# A nanobody against a DMP19 family protein

The target is a DMP19 family protein from Methylomicrobium lacus: MADLIDTTVDKLIRRGFDPMRSPFAHKVAVMLVTAQGIIDNGGFEYLFGNPFHQETRLEDFIAVYEAVGAAKSAEAFQVALTRWREGLSDFESLDAVLWANSEANYKKLDEYIVNHESEYV

The starting binder is a nanobody (VHH): QVQLAESGGGLVQPGGSLRLSCSASGGTILLDFMGWYRQAPGKQRELVASINEIMGGITNYADSVKGRFTISRDNVEKRVYLEMNNLKPEDTAVYYCNAKRRRVSYWGQGTQVTVSS

Folding the sequences together gives this model.
């Protein structure tokens, strides 16, 4: 049967998710899946090198990892964001943190969605 | 499982254009990326273009195709397009549709693109 994360995110996208205006719980589901997928596919360099960040608040990516309790991933993200804003591009050790925690982060998101069911009706 | 169907390949002269299409069906209802890889004879399969299916507008292109190829998507049908302009003989390859969910990739059967005088 369909994954809870998958059904939730698909529903939110079909309803018109807006990274600047949507409720925070919606950002948690959509933005965490987006960031984790991008980082898993090409690291923080892929994420920061793509102009879509002009349409989002990058700090919201950190906030969504914090909200699900993914503290190591949120910390790595914050360090990466700071490096990028300083013009640095060495992300390998930070990518590794996100890669190592990818499955755990999806599990934490699943738990968050279960615990916040009313936000996703 | 996710099934990918490509179309739009063919034979074209240098400088010409082609439009590839790929649709995804079955399997998971959510995909992270859809896109295109290509493989020329004797070479490794390489990324051509990909687009994020979740938030959209998040694209990645191989340097060799930037400015000439454009990837786009149709959210409703889980379909992606690759518009290939100013085609060169070195673009000759089998083009494979690719979809990704988390760390799992799904592949189409491929469609031949041949750029030749």
């Amino acid at each position: 049967m369909a994954d809870l994360i998958d059904t939730t995110v698909d529903k939110l996208i079909r309803r018109g998710f807006d990274p600047m205006r949507s409720p925070f719980a919606h950002k948690v589901a959509v933005m965490l899946v987006t960031a984790q997928g991008i980082i898993d596919n090409g690291g923080f360099e892929y994420l920061f090198g793509n102009p879509f960040h002009q349409e989002t608040r990058l700090e919201d990516f950190i906030a969504v990892y914090e909200a699900v309790g993914a503290a190591k991933s949120a910390e790595a993200f914050q360090v990466a964001l700071t490096r990028w804003r300083e013009g640095l591009s060495d992300f390998e050790s930070l990518d590794a943190v996100l890669w190592a925690n990818s499955e755990a982060n999806y599990k934490k998101l699943d738990e968050y969605i279960v615990n916040h069911e009313s936000e996703y009706v | 499982q996710v099934q990918l169907a490509e179309s739009g390949g063919g034979l074209v002269q240098p400088g010409g254009s082609l439009r590839l299409s790929c649709s995804a069906s079955g399997g998971t209802i959510l995909l992270d990326f859809m896109g295109w890889y290509r493989q020329a004879p004797g070479k490794q399969r390489e990324l051509v273009a990909s687009i994020n299916e979740i938030m959209g507008g998040i694209t990645n292109y191989a340097d060799s195709v930037k400015g000439r190829f454009t990837i786009s998507r149709d959210n409703v049908e889980k379909r992606v397009y690759l518009e290939m302009n100013n085609l060169k003989p070195e673009d000759t390859a089998v083009y494979y549709c690719n979809a990704k969910r988390r760390r799992v990739s799904y592949w189409g059967q491929g469609t031949q693109v041949t750029v030749s005088s």

The site is mostly helical. The binder's CDR1 lies across target D6, V9 and D10 and reaches I38, N41 and Y46. CDR2 covers a largely nonpolar patch around target P19, T34 and F52, while the arginines of CDR3 pair with target D3, D6 and D40.

All structures and binding effects described here are inferred by computation, not observed. Numbering is sequential along each chain and follows no antibody scheme. Mutations are always in the binder, and each mutant is compared with the baseline, the best design so far.

## T59Y and R102V

With T59Y and R102V, predicted affinity is far lower. Originally, binder T59 makes a backbone hydrogen bond with target N50, and binder R102 forms a salt bridge with target D3 and rests on Y106. Valine cannot pair with a carboxylate, which may contribute, but the mutant cannot be placed reliably on the target, so its contacts are unknown.

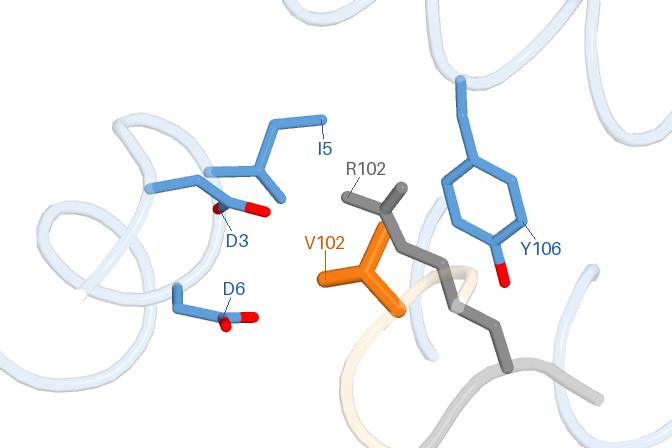
R102V is shown with the old side chain gray, the new one orange, and target D3, I5, D6 and Y106 blue. Throughout, dashed lines are the polar contacts of just the one model drawn; the description keeps to bonds found in a majority of the models.

## T28I and R101H

The modelled interface improves with T28I and R101H, and both enter the baseline. Binder I28 gives up threonine's hydrogen bond to target D6 and finds no stable partner. Binder H101 replaces a salt bridge to that aspartate with a hydrogen bond and packing, while neighbouring R102 gains a salt bridge to it. This rearrangement around target D6 may account for the gain.

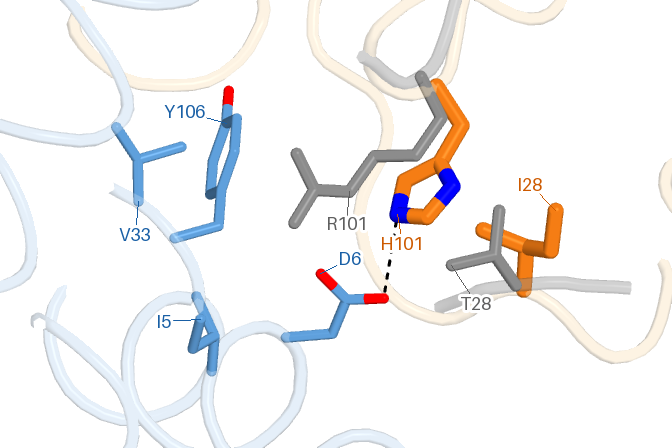
R101H and T28I are shown with target I5, D6, V33 and Y106.

## D32Y and G57K

The D32Y, G57K mutant scores level with the baseline and is not kept. Binder D32 only grazes the target and its tyrosine replacement makes no lasting contact, while the new K57 merely brushes target N50 and F52. Binder I28 gains packing on the target's first helix as I29 and L30 lose some, perhaps an even exchange.

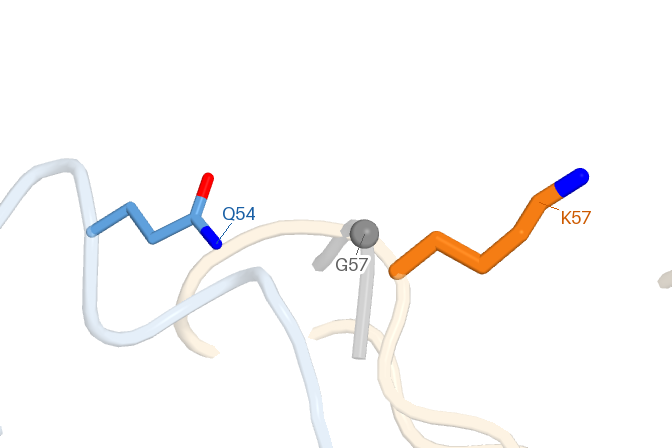
G57K is shown with target Q54.

## F33Y and M55F

Combining F33Y with M55F gives a mutant predicted to bind more weakly. Binder F33 lies against target G37, I38, N41 and Y46, whereas tyrosine keeps only N41, suggesting that its hydroxyl is poorly accommodated. Binder F55 retains methionine's contacts with target P19 and T34 and spreads to others, including F17 and F52, but the broader packing does not rescue the pair.

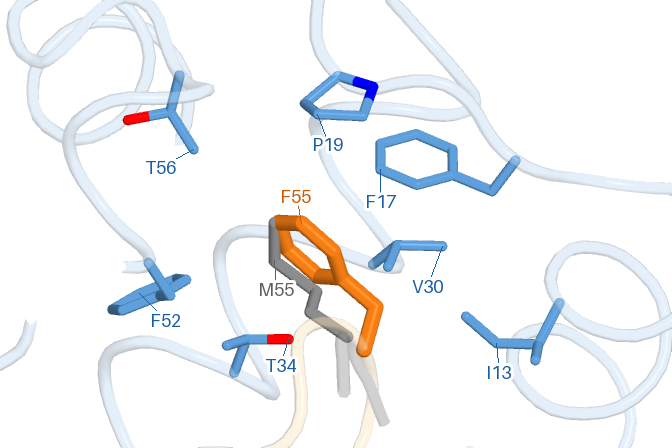
M55F is shown among target F17, P19, V30, T34 and F52.

## L30F and I58L

L30F with I58L scores below the baseline. At binder position 30, phenylalanine keeps target D6 and V9 but trades D10 for V33. At position 58, leucine keeps target I38 and N50 and adds F52. Little packing is lost, so the contacts alone do not explain the decline.

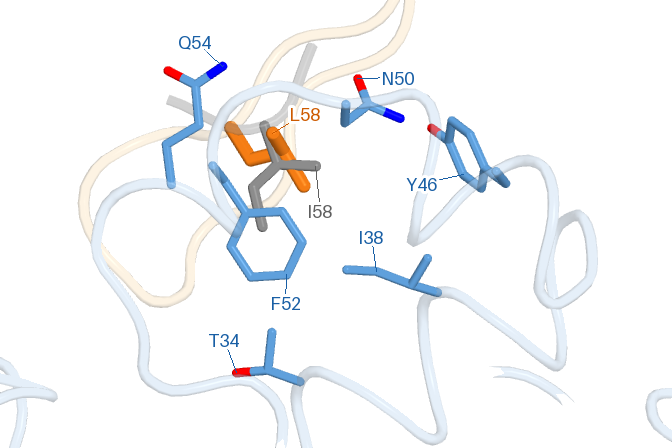
I58L is shown with target I38, Y46, N50 and F52.

## L30V, N52H and G57S

Predicted affinity is higher with L30V, N52H and G57S, and all are carried forward. The smaller valine preserves leucine's contacts with target D6, V9 and D10, and binder I28 now settles against target T7 and D10. Where binder N52 hardly reaches target T34, the histidine ring lies against both T34 and I38. Binder S57, like the glycine, has no stable partner. Closer packing in these loops plausibly outweighs losses at binder I29, F33 and I54, though no mutation can be credited alone.

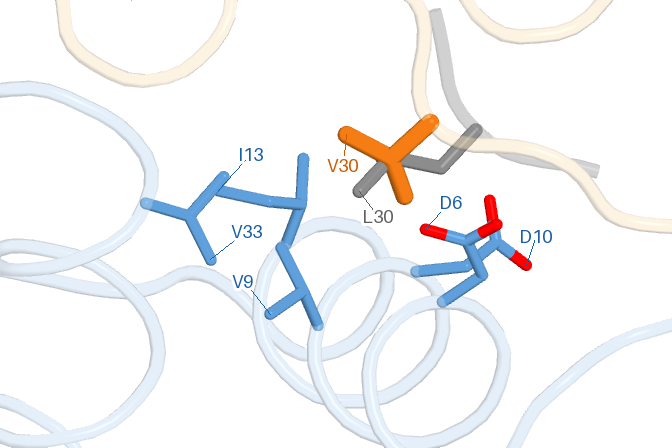
L30V is shown with target D6, V9, D10, I13 and V33.

## E53M and M55F

The mutant carrying E53M and M55F is predicted to bind more tightly and becomes the baseline. Neither side chain at binder position 53 holds a target contact. Binder F55 covers target P19, T34 and F52, a narrower footprint than methionine has in this background. Elsewhere, binder S57 gains a hydrogen bond to target E55, and binder I54 and N60 meet target I13 and Y46 respectively, while binder K100 loses its hydrogen bond to target N41.

Removing a negative charge may help against an acidic target. M55F has now accompanied both a loss and a gain, so its own contribution is uncertain.

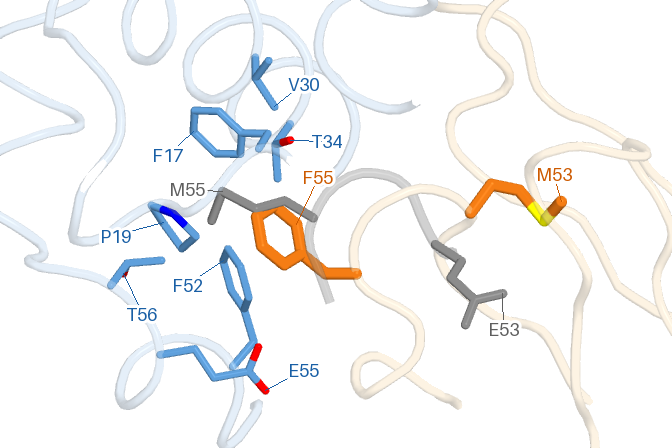
M55F and E53M are shown with target P19, T34, F52 and E55.

## F55M, I58Y and R102K

The modelled interface deteriorates sharply with F55M, I58Y and R102K. Methionine keeps the partners of binder F55, but tyrosine loses the contacts that binder I58 makes with target I38 and F52. Binder K102 still touches target Y106 yet lacks arginine's salt bridges to D3 and D6. Positive charge alone seems insufficient, perhaps because lysine cannot span these acids as a broad guanidinium group does.

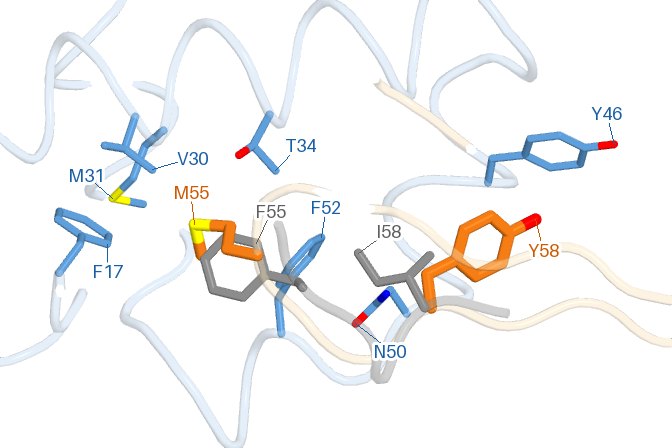
F55M and I58Y are shown with target T34, Y46, N50 and F52.

## H52N and I58Y

Pairing H52N with I58Y lowers predicted affinity. Asparagine gives up the histidine's packing against target T34 and I38. Tyrosine keeps target N50 and F52 and adds P51, but leaves I38 and Y46. Both mutations thus withdraw from target I38, and poorer cover of this hydrophobic side chain is a plausible cost.

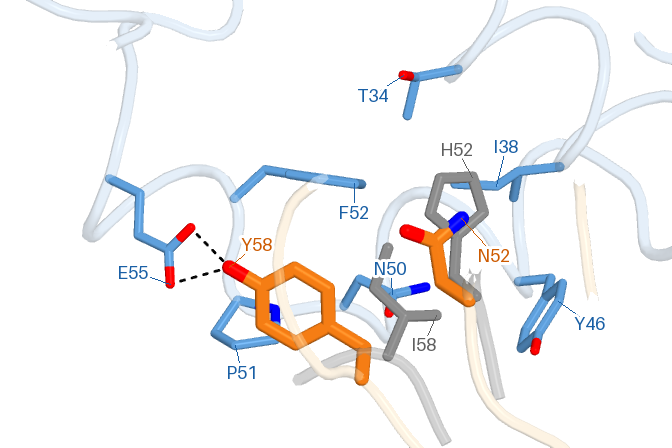
I58Y and H52N are shown with target T34, I38, Y46, N50, P51 and F52.

## I29V, D32L and F33L

Together, I29V, D32L and F33L score far below the baseline. Binder position 29 stays marginal, and position 32 shifts from target G37 to V33. Leucine at binder position 33 retains target N41 but loses I38 and Y46, as tyrosine does. The repeated pattern suggests that this surface suits a plain phenyl ring, although D32L may share the responsibility.

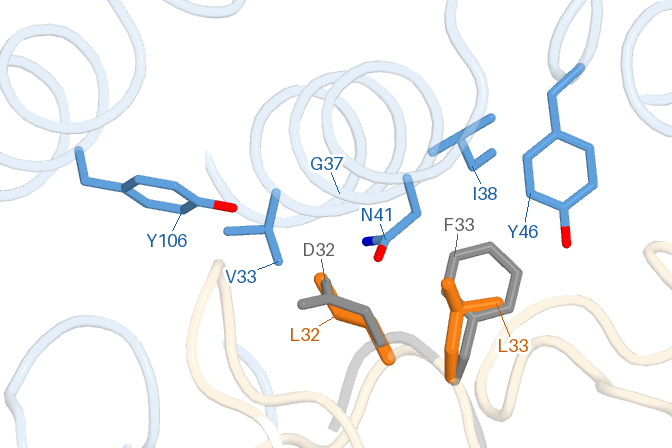
F33L and D32L are shown with target V33, G37, I38, N41 and Y46.

## I29K, H101I and R102N

With I29K, H101I and R102N, the nanobody is predicted to bind much more weakly. Binder K29 reaches target D3, but binder I101 loses histidine's hold on target D6, and binder N102 keeps only target Y106, without the salt bridges. Binder D32 gains a hydrogen bond to target Y106 but approaches the like-charged D40, and CDR1 loses some packing. Poorer complementarity to the target's acids probably explains much of the drop.

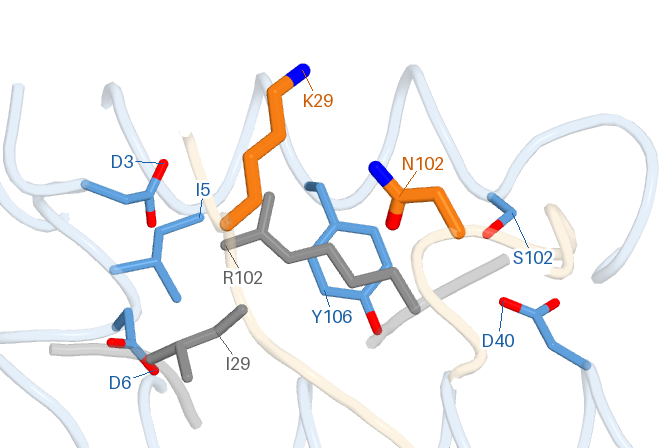
R102N and I29K are shown with target D3, D6, D40 and Y106.

## I28T, V30L and H52N

Restoring starting residues through I28T, V30L and H52N makes the modelled interface deteriorate. Threonine regains its hydrogen bond to target D6 at the expense of packing on T7 and D10. Leucine loses target D10, asparagine leaves target T34 and I38, and a salt bridge from binder framework residue K78 to target D10 disappears. The recovered hydrogen bonding apparently does not compensate.

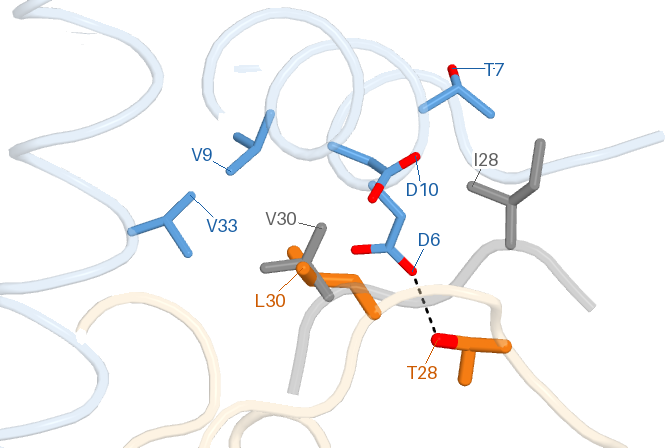
V30L and I28T are shown with target D6, T7, V9 and D10.

## F55N and T59Q

Predicted affinity is essentially unchanged by F55N and T59Q, so the baseline stands. Binder N55 keeps target F52 but loses P19 and T34, while glutamine, like threonine, only skims target Y46 and N50. That a small polar residue is tolerated suggests the ring at binder position 55 matters less than its contacts imply.

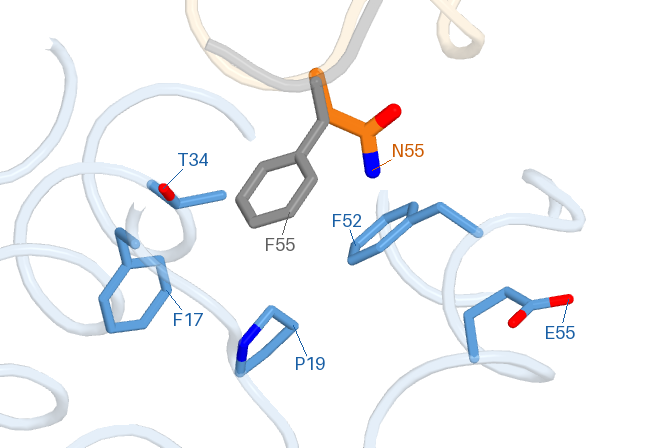
F55N is shown with target F17, P19, T34, F52 and E55.

## H52N, F55L and I58F

The H52N, F55L, I58F mutant scores far below the baseline. Histidine's packing against target T34 and I38 dwindles to a glancing touch on I38. Binder L55 trades target P19 for F17 and V30, and binder F58 loses target F52. Asparagine at 52 and an aromatic residue at 58 again accompany a decline, though the contacts do not readily explain its size.

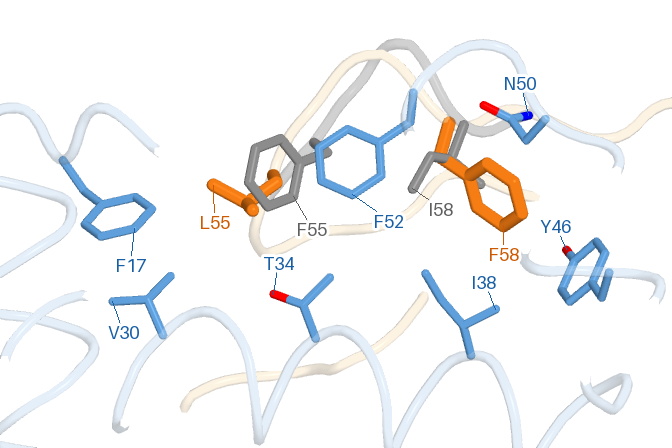
F55L and I58F are shown with target F17, V30, T34, I38, Y46 and F52.

## I29V and F55W

I29V with F55W scores about the same as the baseline and is not adopted. Either residue at binder position 29 scarcely reaches target D6. Tryptophan keeps phenylalanine's partners and adds a hydrogen bond to target T34. That gain may be offset as binder H52 loses its packing on the same threonine and binder S57 and N60 lose their contacts.

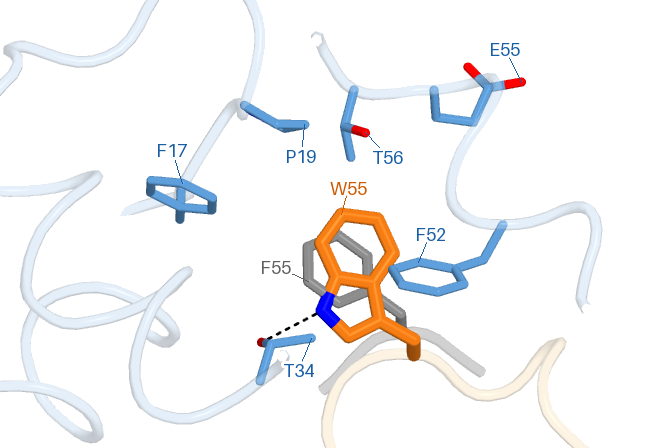
F55W is shown with target P19, T34, F52 and E55.

## T59I and R103K

The modelled interface holds steady with T59I and R103K, and the baseline is retained. Binder position 59 remains peripheral. Lysine reproduces the hydrogen bond from binder R103 to the backbone of target W99, a role that either basic side chain seems able to fill.

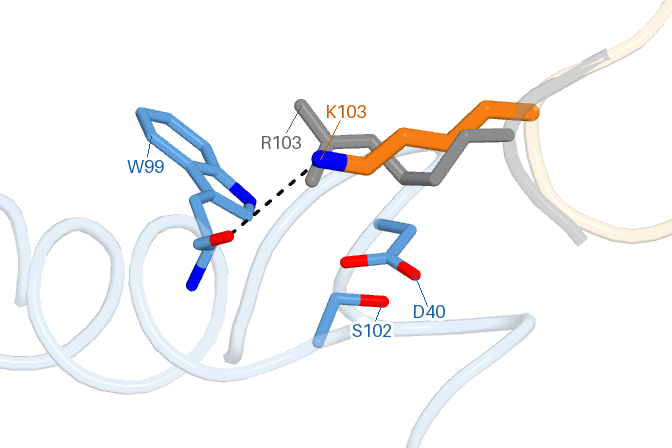
R103K is shown with target D40, W99 and S102.

## The final design

The best design carries T28I, L30V, N52H, E53M, M55F, G57S and R101H. It scores far above the starting nanobody, and its interface is predicted with confidence.

Its sequence is: QVQLAESGGGLVQPGGSLRLSCSASGGIIVLDFMGWYRQAPGKQRELVASIHMIFGSITNYADSVKGRFTISRDNVEKRVYLEMNNLKPEDTAVYYCNAKHRRVSYWGQGTQVTVSS

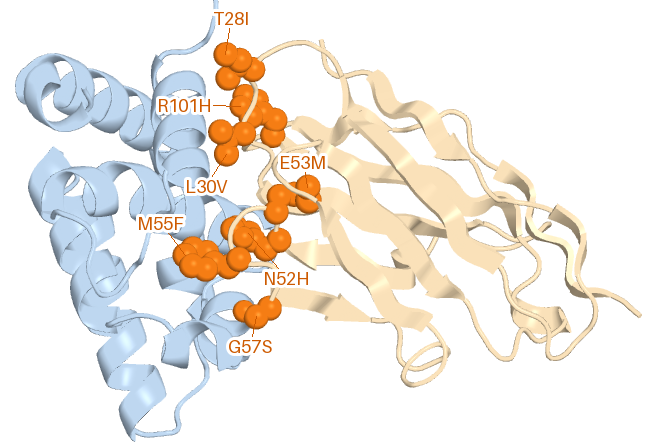
The final complex is shown with the target pale blue, the binder pale orange and the side chains that differ from the start as orange spheres.

## What this target wants from a binder

At the acidic end of the site, the predictions favor arginine at binder position 102, bridging target D3 and D6, with histidine at 101 also engaging D6. Every mutant that replaces this arginine, even with lysine, scores far lower. Nearby, they favor branched aliphatic residues, binder I28 and V30, against the helix from target D6 to D10.

Around target I38 and Y46, shape appears to matter more than bulk. The favored binder set is phenylalanine at 33, histidine at 52 and isoleucine at 58. Binder position 55 is more permissive, accepting asparagine or tryptophan in the combinations tried, and there is some latitude at 29, 59 and 103.

Because mutations always come in groups, these preferences remain inferences. Within that limit, the predictions argue against removing binder R102, placing tyrosine or leucine at 33, returning to asparagine at 52, or using leucine or an aromatic ring at 58.